# Reading a minibinder interface, swap by swap

The surface this binder covers is a stretch of neighbouring loops and strands on a DUF3060 family protein from Roseateles. Valines, glycines and threonines make up much of it, with charged side chains around them.

The target sequence, possibly a single domain of the protein: MRTSQPPIQIHRRLALAHLAGLGLLLTGCGGGSDEGNVYKLDGVRVKATVDKRGSYDIEVTGVDCELTVASDNRVGRLLITGVSNRVVVREGVTLDLIDFAGNSNRVEVPKGLKVRVVDSGSGNRVNER

The starting minibinder, 73 residues long: SPELLEAQKGFVRNVIRQYRRERRQGHFSDRLRRKARTLRQLYREEPEIRRFIQNNPEIMRDFRRMMREVLGQ

Computed backbone of the complex, before any changes:
């Protein structure tokens, strides 16, 4: 049992190193330790709606998934590393960046939404609705 | 559709490539863990993807090793 899980022990050591550095940053920086404001979606053919308070990022690593971003949500980065996913952005959402690193993904945004798009993949599209 | 199948095969190759990189680095990221779970589901549910992996022995070997090392199977 022990010999089948060495990566877990490595991750624990790395976490301790982060805590030491983070302790100093927390006394000086405030929000630097709260990287937990990332909504993550994986799986095959999963349908979900994200609706969170405050600003957050989204990461889609799924295949053939559909994600709806609820109205008036504040999203920084929408990173899509999966394949054939559809993200529907509702009215009133602020979205700073769509970052395509996967293939054949689609993001539907309301007309007039200002968003920066970076695309290092192929077959990805942003449509206004 | 043939285009979607090729995109899914691309996903398989990209996940295996990332696994190989992170294995060399000595630790596995949460992003790889999520992609590995997605690929496991794709293997179970999509016959054409299952055949693709099975017909490529090096991919099949790394897929099985990734299931053990990243997902604990």

Every structure and every effect on binding described here comes from computation, not experiment. Each design changes the parent, the best binder so far, and is compared with it. Swaps are always in the binder.

## 1. F28L

Problem: F28, in a binder loop, has no lasting contact with the target. What does F28L do to the interaction?

Solution: Nothing notable; the predicted interaction holds. Leucine also stays clear of the target, which probably explains the indifference. The parent stays.

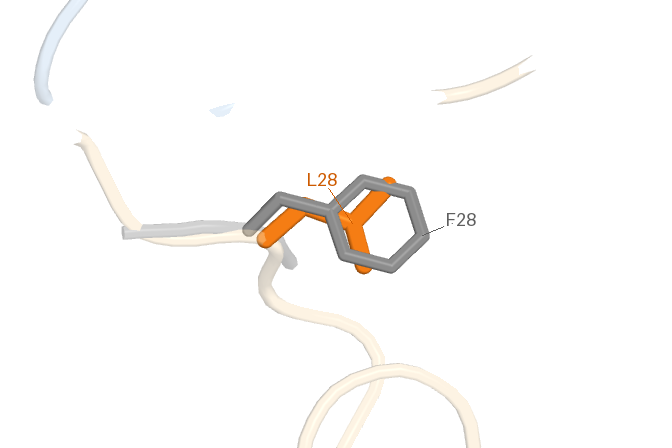
F28L, with no target residue near enough to draw; close-ups show the old side chain in gray, the new in orange and target residues in blue. These views use one predicted model apiece and draw its polar contacts as dashes; only those that persist from model to model count as bonds in the text.

## 2. F11S+L42V

Problem: F11 in helix 1 rests on the target's V63 and V83, and L42 in helix 2 on its V44. How does predicted affinity change with F11S+L42V?

Solution: It falls sharply, and the binder cannot be placed reliably. Both swaps shrink side chains that cover valines, so lost hydrophobic contact is plausible, though neither can be singled out.

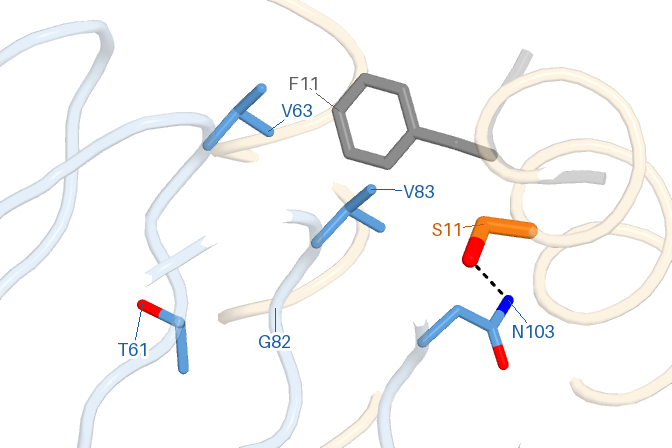
F11S beside the target's T61, V63, G82, V83 and N103.

## 3. A7M+E46R

Problem: A7 grazes the target's V83 and S104, while E46 forms a salt bridge with its R45. Does A7M+E46R favour binding?

Solution: It strongly disfavours predicted binding, leaving no trustworthy arrangement. Arginine may repel R45, methionine may be too bulky, or both.

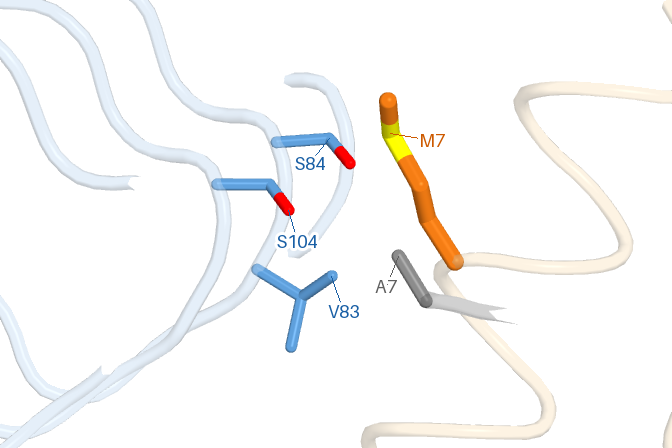
A7M near the target's V83, S84 and S104.

## 4. Q8M

Problem: Q8 in helix 1 hydrogen-bonds to the target's D64. What does Q8M do to the interaction?

Solution: It tightens the modelled interaction. M8 lies against the target's V63, which the binder's L42 now reaches too. Covering this valine seems to outweigh losing the hydrogen bond and a salt bridge from the binder's E45 to the target's R45. This becomes the parent.

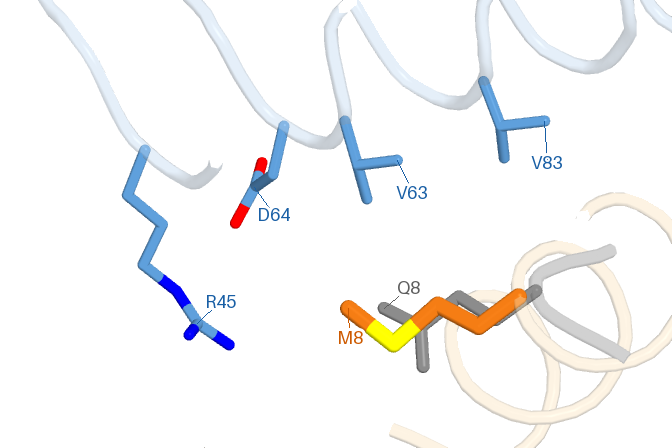
Q8M among the target's R45, V63, D64 and V83.

## 5. R31K

Problem: R31 in helix 2 forms a salt bridge with the target's E59. What happens to predicted affinity with R31K?

Solution: It falls. Lysine keeps the charge but misses E59, sitting near the target's positive R77 instead, and the binder's D30 loses its salt bridge to K40. Arginine's longer reach and broader charged tip probably matter. The parent keeps R31.

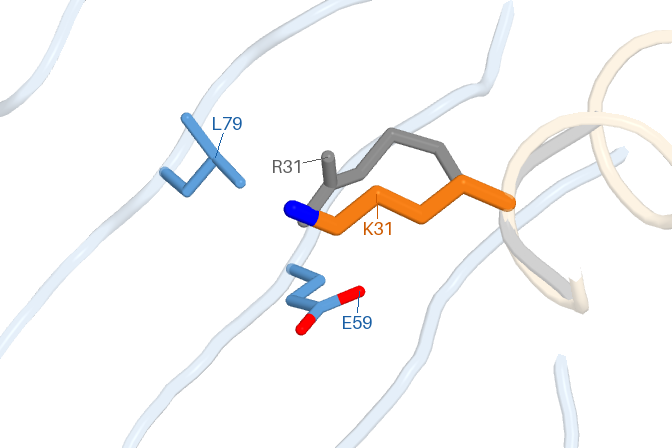
R31K with the target's E59 and L79.

## 6. I49M+Q54E

Problem: I49 and Q54, in helix 3, make no consistent target contact. Does I49M+Q54E favour binding or disfavour it?

Solution: Neither, the prediction suggests. Both new side chains remain off the interface. The binder's R31 and K35 settle against the target's T81 without evident benefit, and the parent stays.

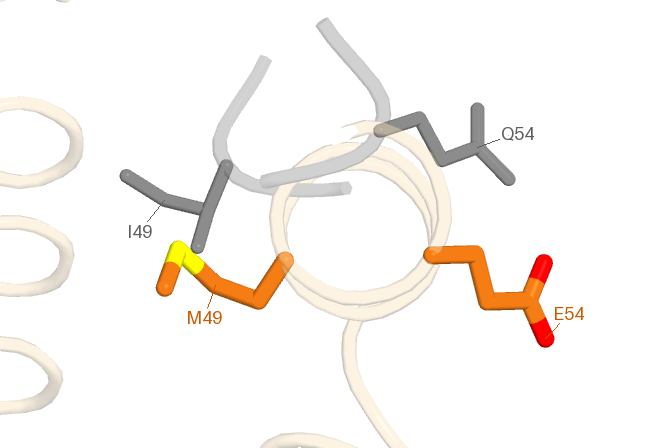
I49M+Q54E, with no target residue close enough to draw.

## 7. L4D+L42R

Problem: L4 skims the target's R45, D64 and S84, and L42 covers its V44 and V63. What does L4D+L42R do to the interaction?

Solution: It greatly loosens the predicted interaction, and no dependable complex emerges. Arginine brings charge onto a greasy patch, while aspartate could repel D64. Either might be responsible.

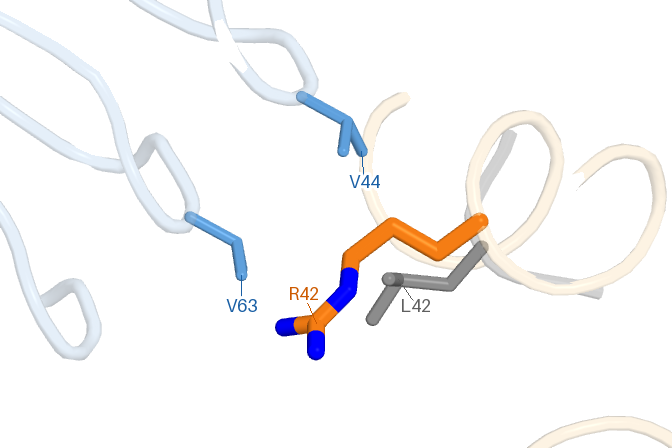
L42R laid onto the parent's pose, by the target's V44 and V63.

## 8. L4F+E46F

Problem: L4 sits lightly at the interface edge, and E46 pairs with the target's R45. How does predicted affinity respond to L4F+E46F?

Solution: It falls. F4 presses against the target's V63, D64 and S84, but the binder's M8 loses V63 and F46 finds no stable partner. The ring at 4 may displace a useful contact, though the lost salt bridge could also contribute.

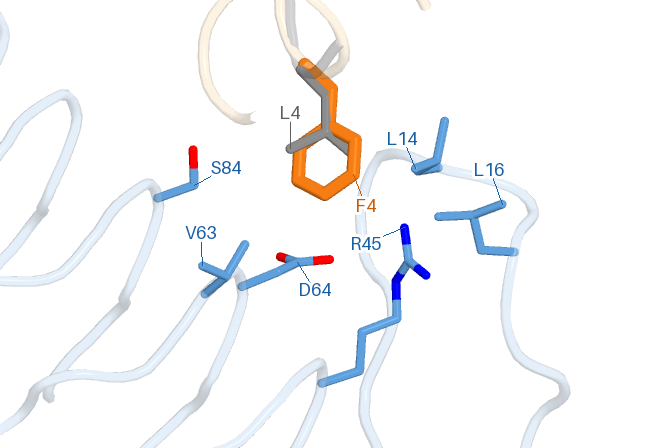
L4F near the target's R45, V63, D64 and S84.

## 9. A7P

Problem: A7 in helix 1 just brushes the target's V83, S84 and S104. Does A7P favour binding?

Solution: Predicted binding is about the same. Proline brushes the same residues. It often disrupts helices, but its compactness and place near the helix's start may make it tolerable. The parent keeps alanine.

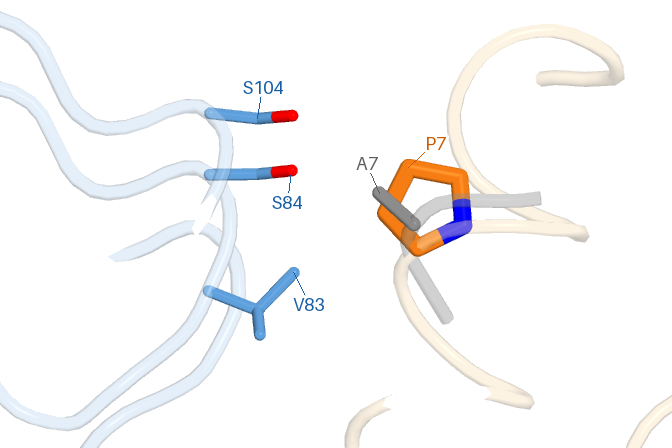
A7P beside the target's V83, S84 and S104.

## 10. A7F+R34N

Problem: A7 lies close to the target's V83. R34 in helix 2 lies along its D42 and like-charged K40, and forms a salt bridge with E59. What does A7F+R34N do to the interaction?

Solution: The computed interaction loosens drastically, and the binder's position becomes uncertain. Phenylalanine may crowd helix 1, while asparagine lacks arginine's reach and charge. Their effects cannot be separated.

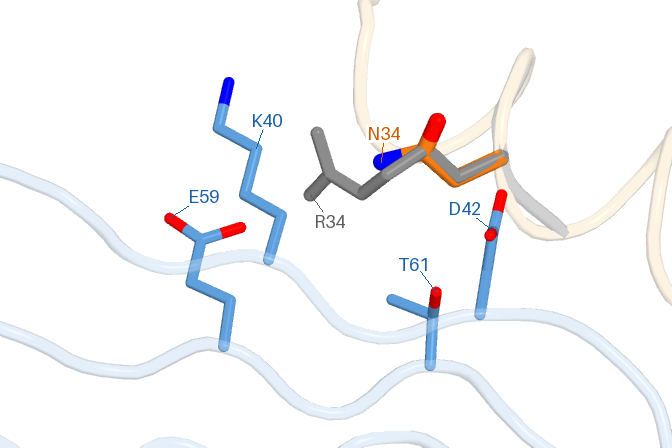
R34N laid onto the parent's pose, with the target's K40, D42, E59 and T61.

## 11. L5F+K35Y

Problem: L5 is off the interface, and K35 in helix 2 only grazes the target's T61 and T81. How does predicted affinity change with L5F+K35Y?

Solution: It rises. Y35 lies across both threonines and hydrogen-bonds to T81, while the binder's A7 settles onto V83. Threonine offers a methyl and a hydroxyl, a good match for tyrosine's ring and hydroxyl. F5 stays out of contact, making Y35 the likelier cause, although it is never tested alone. Both swaps enter the parent.

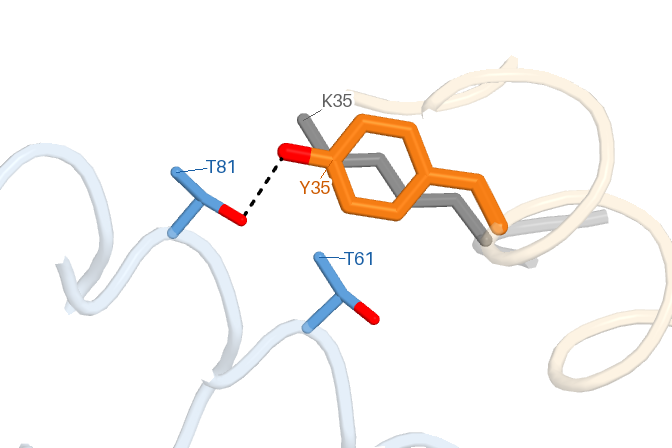
K35Y over the target's T61 and T81.

## 12. R34K+E46Y

Problem: R34 lies against the target's K40 and D42, and E46 pairs with its R45. Does R34K+E46Y favour binding or disfavour it?

Solution: The prediction is strongly unfavourable. K34 reaches the target's E59 and T61, and Y46 touches V44 and hydrogen-bonds to R45. However, the binder shifts, and its L4, A7 and M8 lose their contacts. The local gains apparently cannot repay that loss along helix 1.

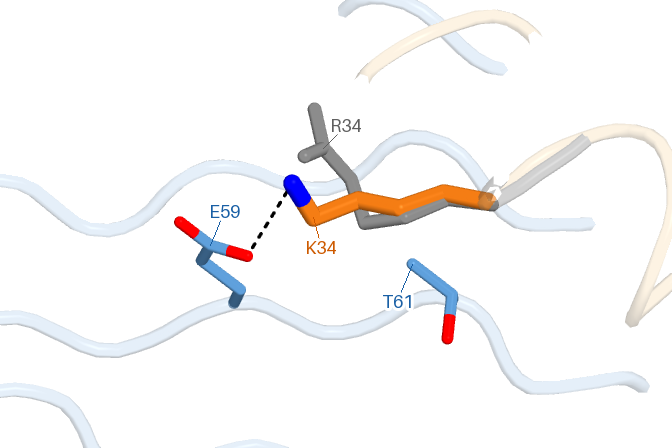
R34K with the target's E59 and T61.

## 13. R34L

Problem: R34 runs alongside the target's D42 and K40, despite sharing the lysine's charge. What does R34L alone do to the interaction?

Solution: It loosens the predicted interaction greatly. Leucine touches the target's D42 and T61, but the binder's D30 loses K40 and its A7 loses V83. With D42 and E59 nearby, arginine's charge and shape seem worth any repulsion from K40. R34 stays.

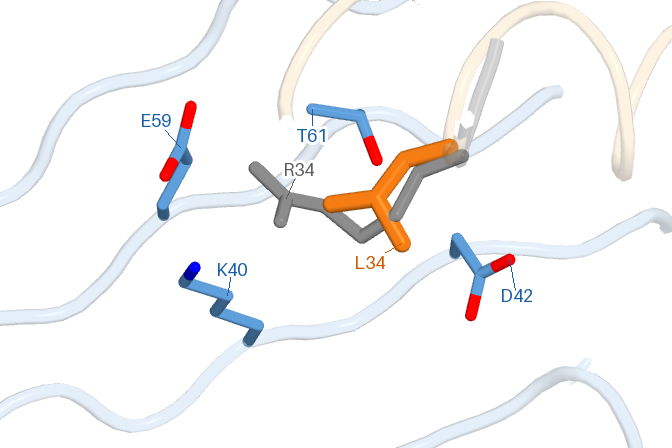
R34L among the target's K40, D42, E59 and T61.

## 14. L4D+Y35I

Problem: L4 now rests on the target's D64, and Y35 spans its T61 and T81. What becomes of predicted affinity with L4D+Y35I?

Solution: It drops steeply. D4 merely grazes S84, I35 keeps T61 but loses T81, and the binder's D30 parts from K40. Isoleucine lacks tyrosine's reach and hydroxyl, and aspartate is a poor neighbour for D64, so both swaps are suspects.

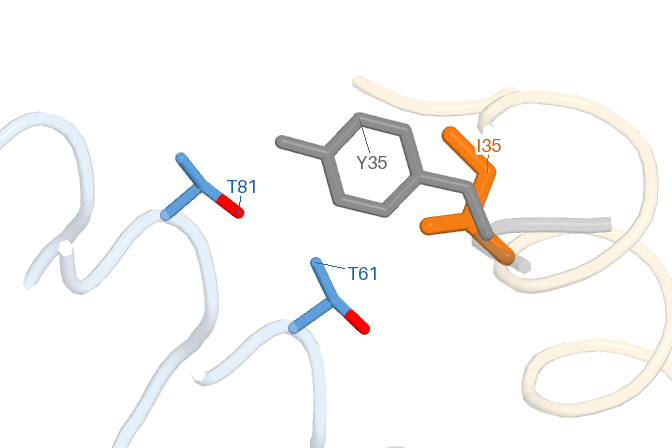
Y35I beside the target's T61 and T81.

## 15. R31L+E46F

Problem: R31 and E46 form salt bridges with the target's E59 and R45, respectively. Does R31L+E46F favour binding?

Solution: It heavily disfavours modelled binding. L31 hardly reaches the target's T61 and T81, F46 leans on V44, and the binder's L4 and A7 lose their contacts. Modest hydrophobic contact seems a poor trade for these charge pairs together.

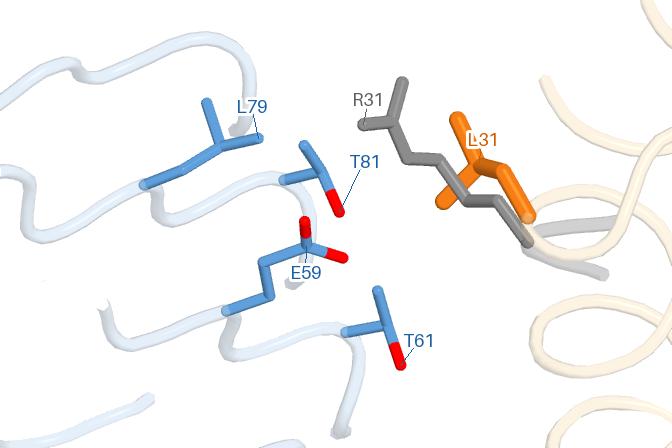
R31L near the target's E59, T61, L79 and T81.

## 16. F11Y+Y19F

Problem: F11 covers the target's V63 and V83, while Y19, further along helix 1, is away from the interface. What does F11Y+Y19F do to the interaction?

Solution: It tightens the predicted interaction greatly. Y11 keeps both valines, adds contact with G82 and hydrogen-bonds to the backbone of T61. The hydroxyl appears to anchor an already well-placed ring. F19 makes no lasting contact, so Y11 is the likelier source, though the swaps are not separated. Both join the parent.

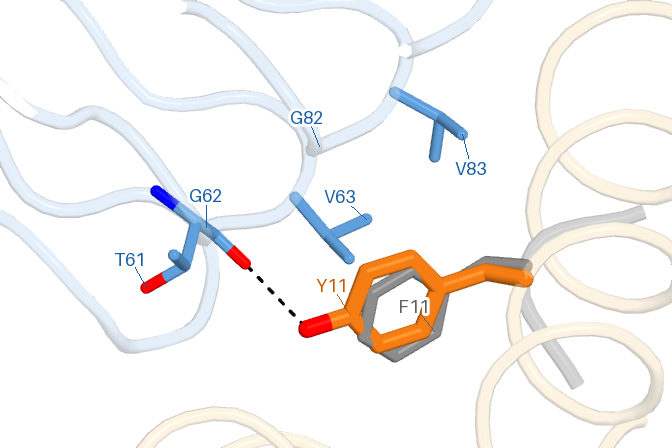
F11Y among the target's T61, G62, V63, G82 and V83.

## 17. A7G

Problem: A7 rests against the target's V83. How does predicted affinity change with A7G?

Solution: It holds steady. Glycine only skims V83, suggesting that alanine's methyl adds little. The parent stays.

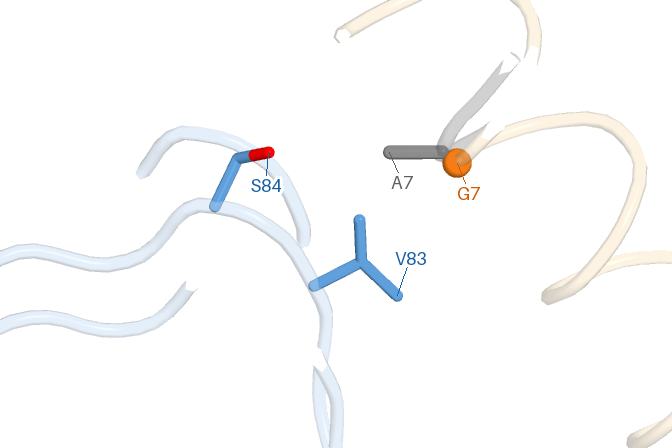
A7G beside the target's V83 and S84.

## 18. M8L+E46D

Problem: M8 touches the target's V63, and E46 pairs with its R45. Does M8L+E46D favour binding or disfavour it?

Solution: Neither, it seems from the prediction. L8 covers both V63 and V83, while the shorter D46 loses the salt bridge and the binder's L4 leaves D64. Gains and losses may cancel, or each may be small. The parent is unchanged.

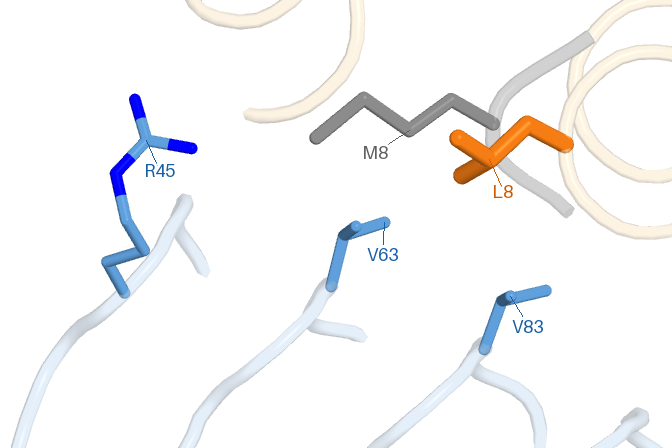
M8L with the target's R45, V63 and V83.

## 19. N14D+R37K

Problem: N14 grazes the target's N103, and R37 in helix 2 forms a salt bridge with its D42. What does N14D+R37K do to the interaction?

Solution: It loosens the predicted interaction. D14 still grazes N103, but K37 loses hold of the target. Lysine's shorter reach is the likelier cause, though the new charge at 14 may contribute. Neither swap is kept.

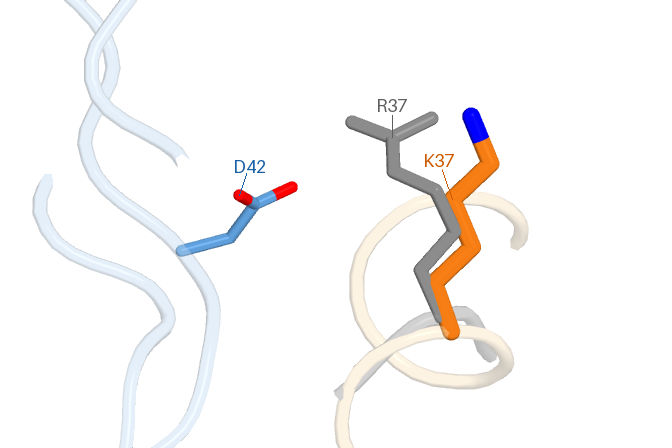
R37K near the target's D42.

## What this target wants

The best binder is design 16, carrying L5F+Q8M+F11Y+Y19F+K35Y. Its modelled interface is confident, and it is predicted to bind far better than the starting design.

Its sequence: SPELFEAMKGYVRNVIRQFRRERRQGHFSDRLRRYARTLRQLYREEPEIRRFIQNNPEIMRDFRRMMREVLGQ

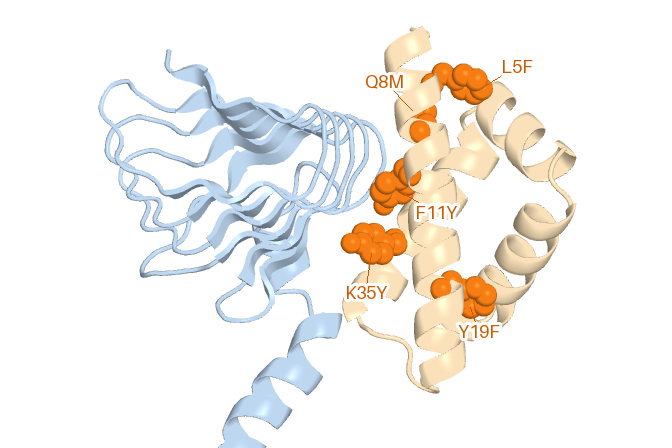
The final complex, with the target pale blue, the binder pale orange and side chains that differ from the start as orange spheres.

The predictions favour hydrophobic cover for the target's V44, V63 and V83, supplied by methionine or perhaps leucine at binder position 8, an aromatic ring at 11 and leucine at 42. The best design has tyrosines at 11 and 35, where each combines ring contact with a hydrogen bond, to the target's T61 backbone and T81 respectively. The binder's T38 and Q41, never varied, hydrogen-bond to the backbone of the target's G43 and V44.

Around this centre, the predictions favour arginines at 31, 34 and 37, facing the target's E59 and D42. An acid at 46, near the target's R45, looks safest, though the salt bridge itself may be dispensable. Position 7 accepts alanine, glycine or proline, and the swaps tried at 28, 49 and 54 change little.

The clearest things to avoid are lysine at 31 and leucine at 34, each of which lowers predicted affinity alone. Paired swaps also caution against lysine at 34 or 37, bulk at 7, serine at 11, isoleucine at 35, valine or arginine at 42, aspartate or phenylalanine at 4, and aromatic or positive side chains at 46.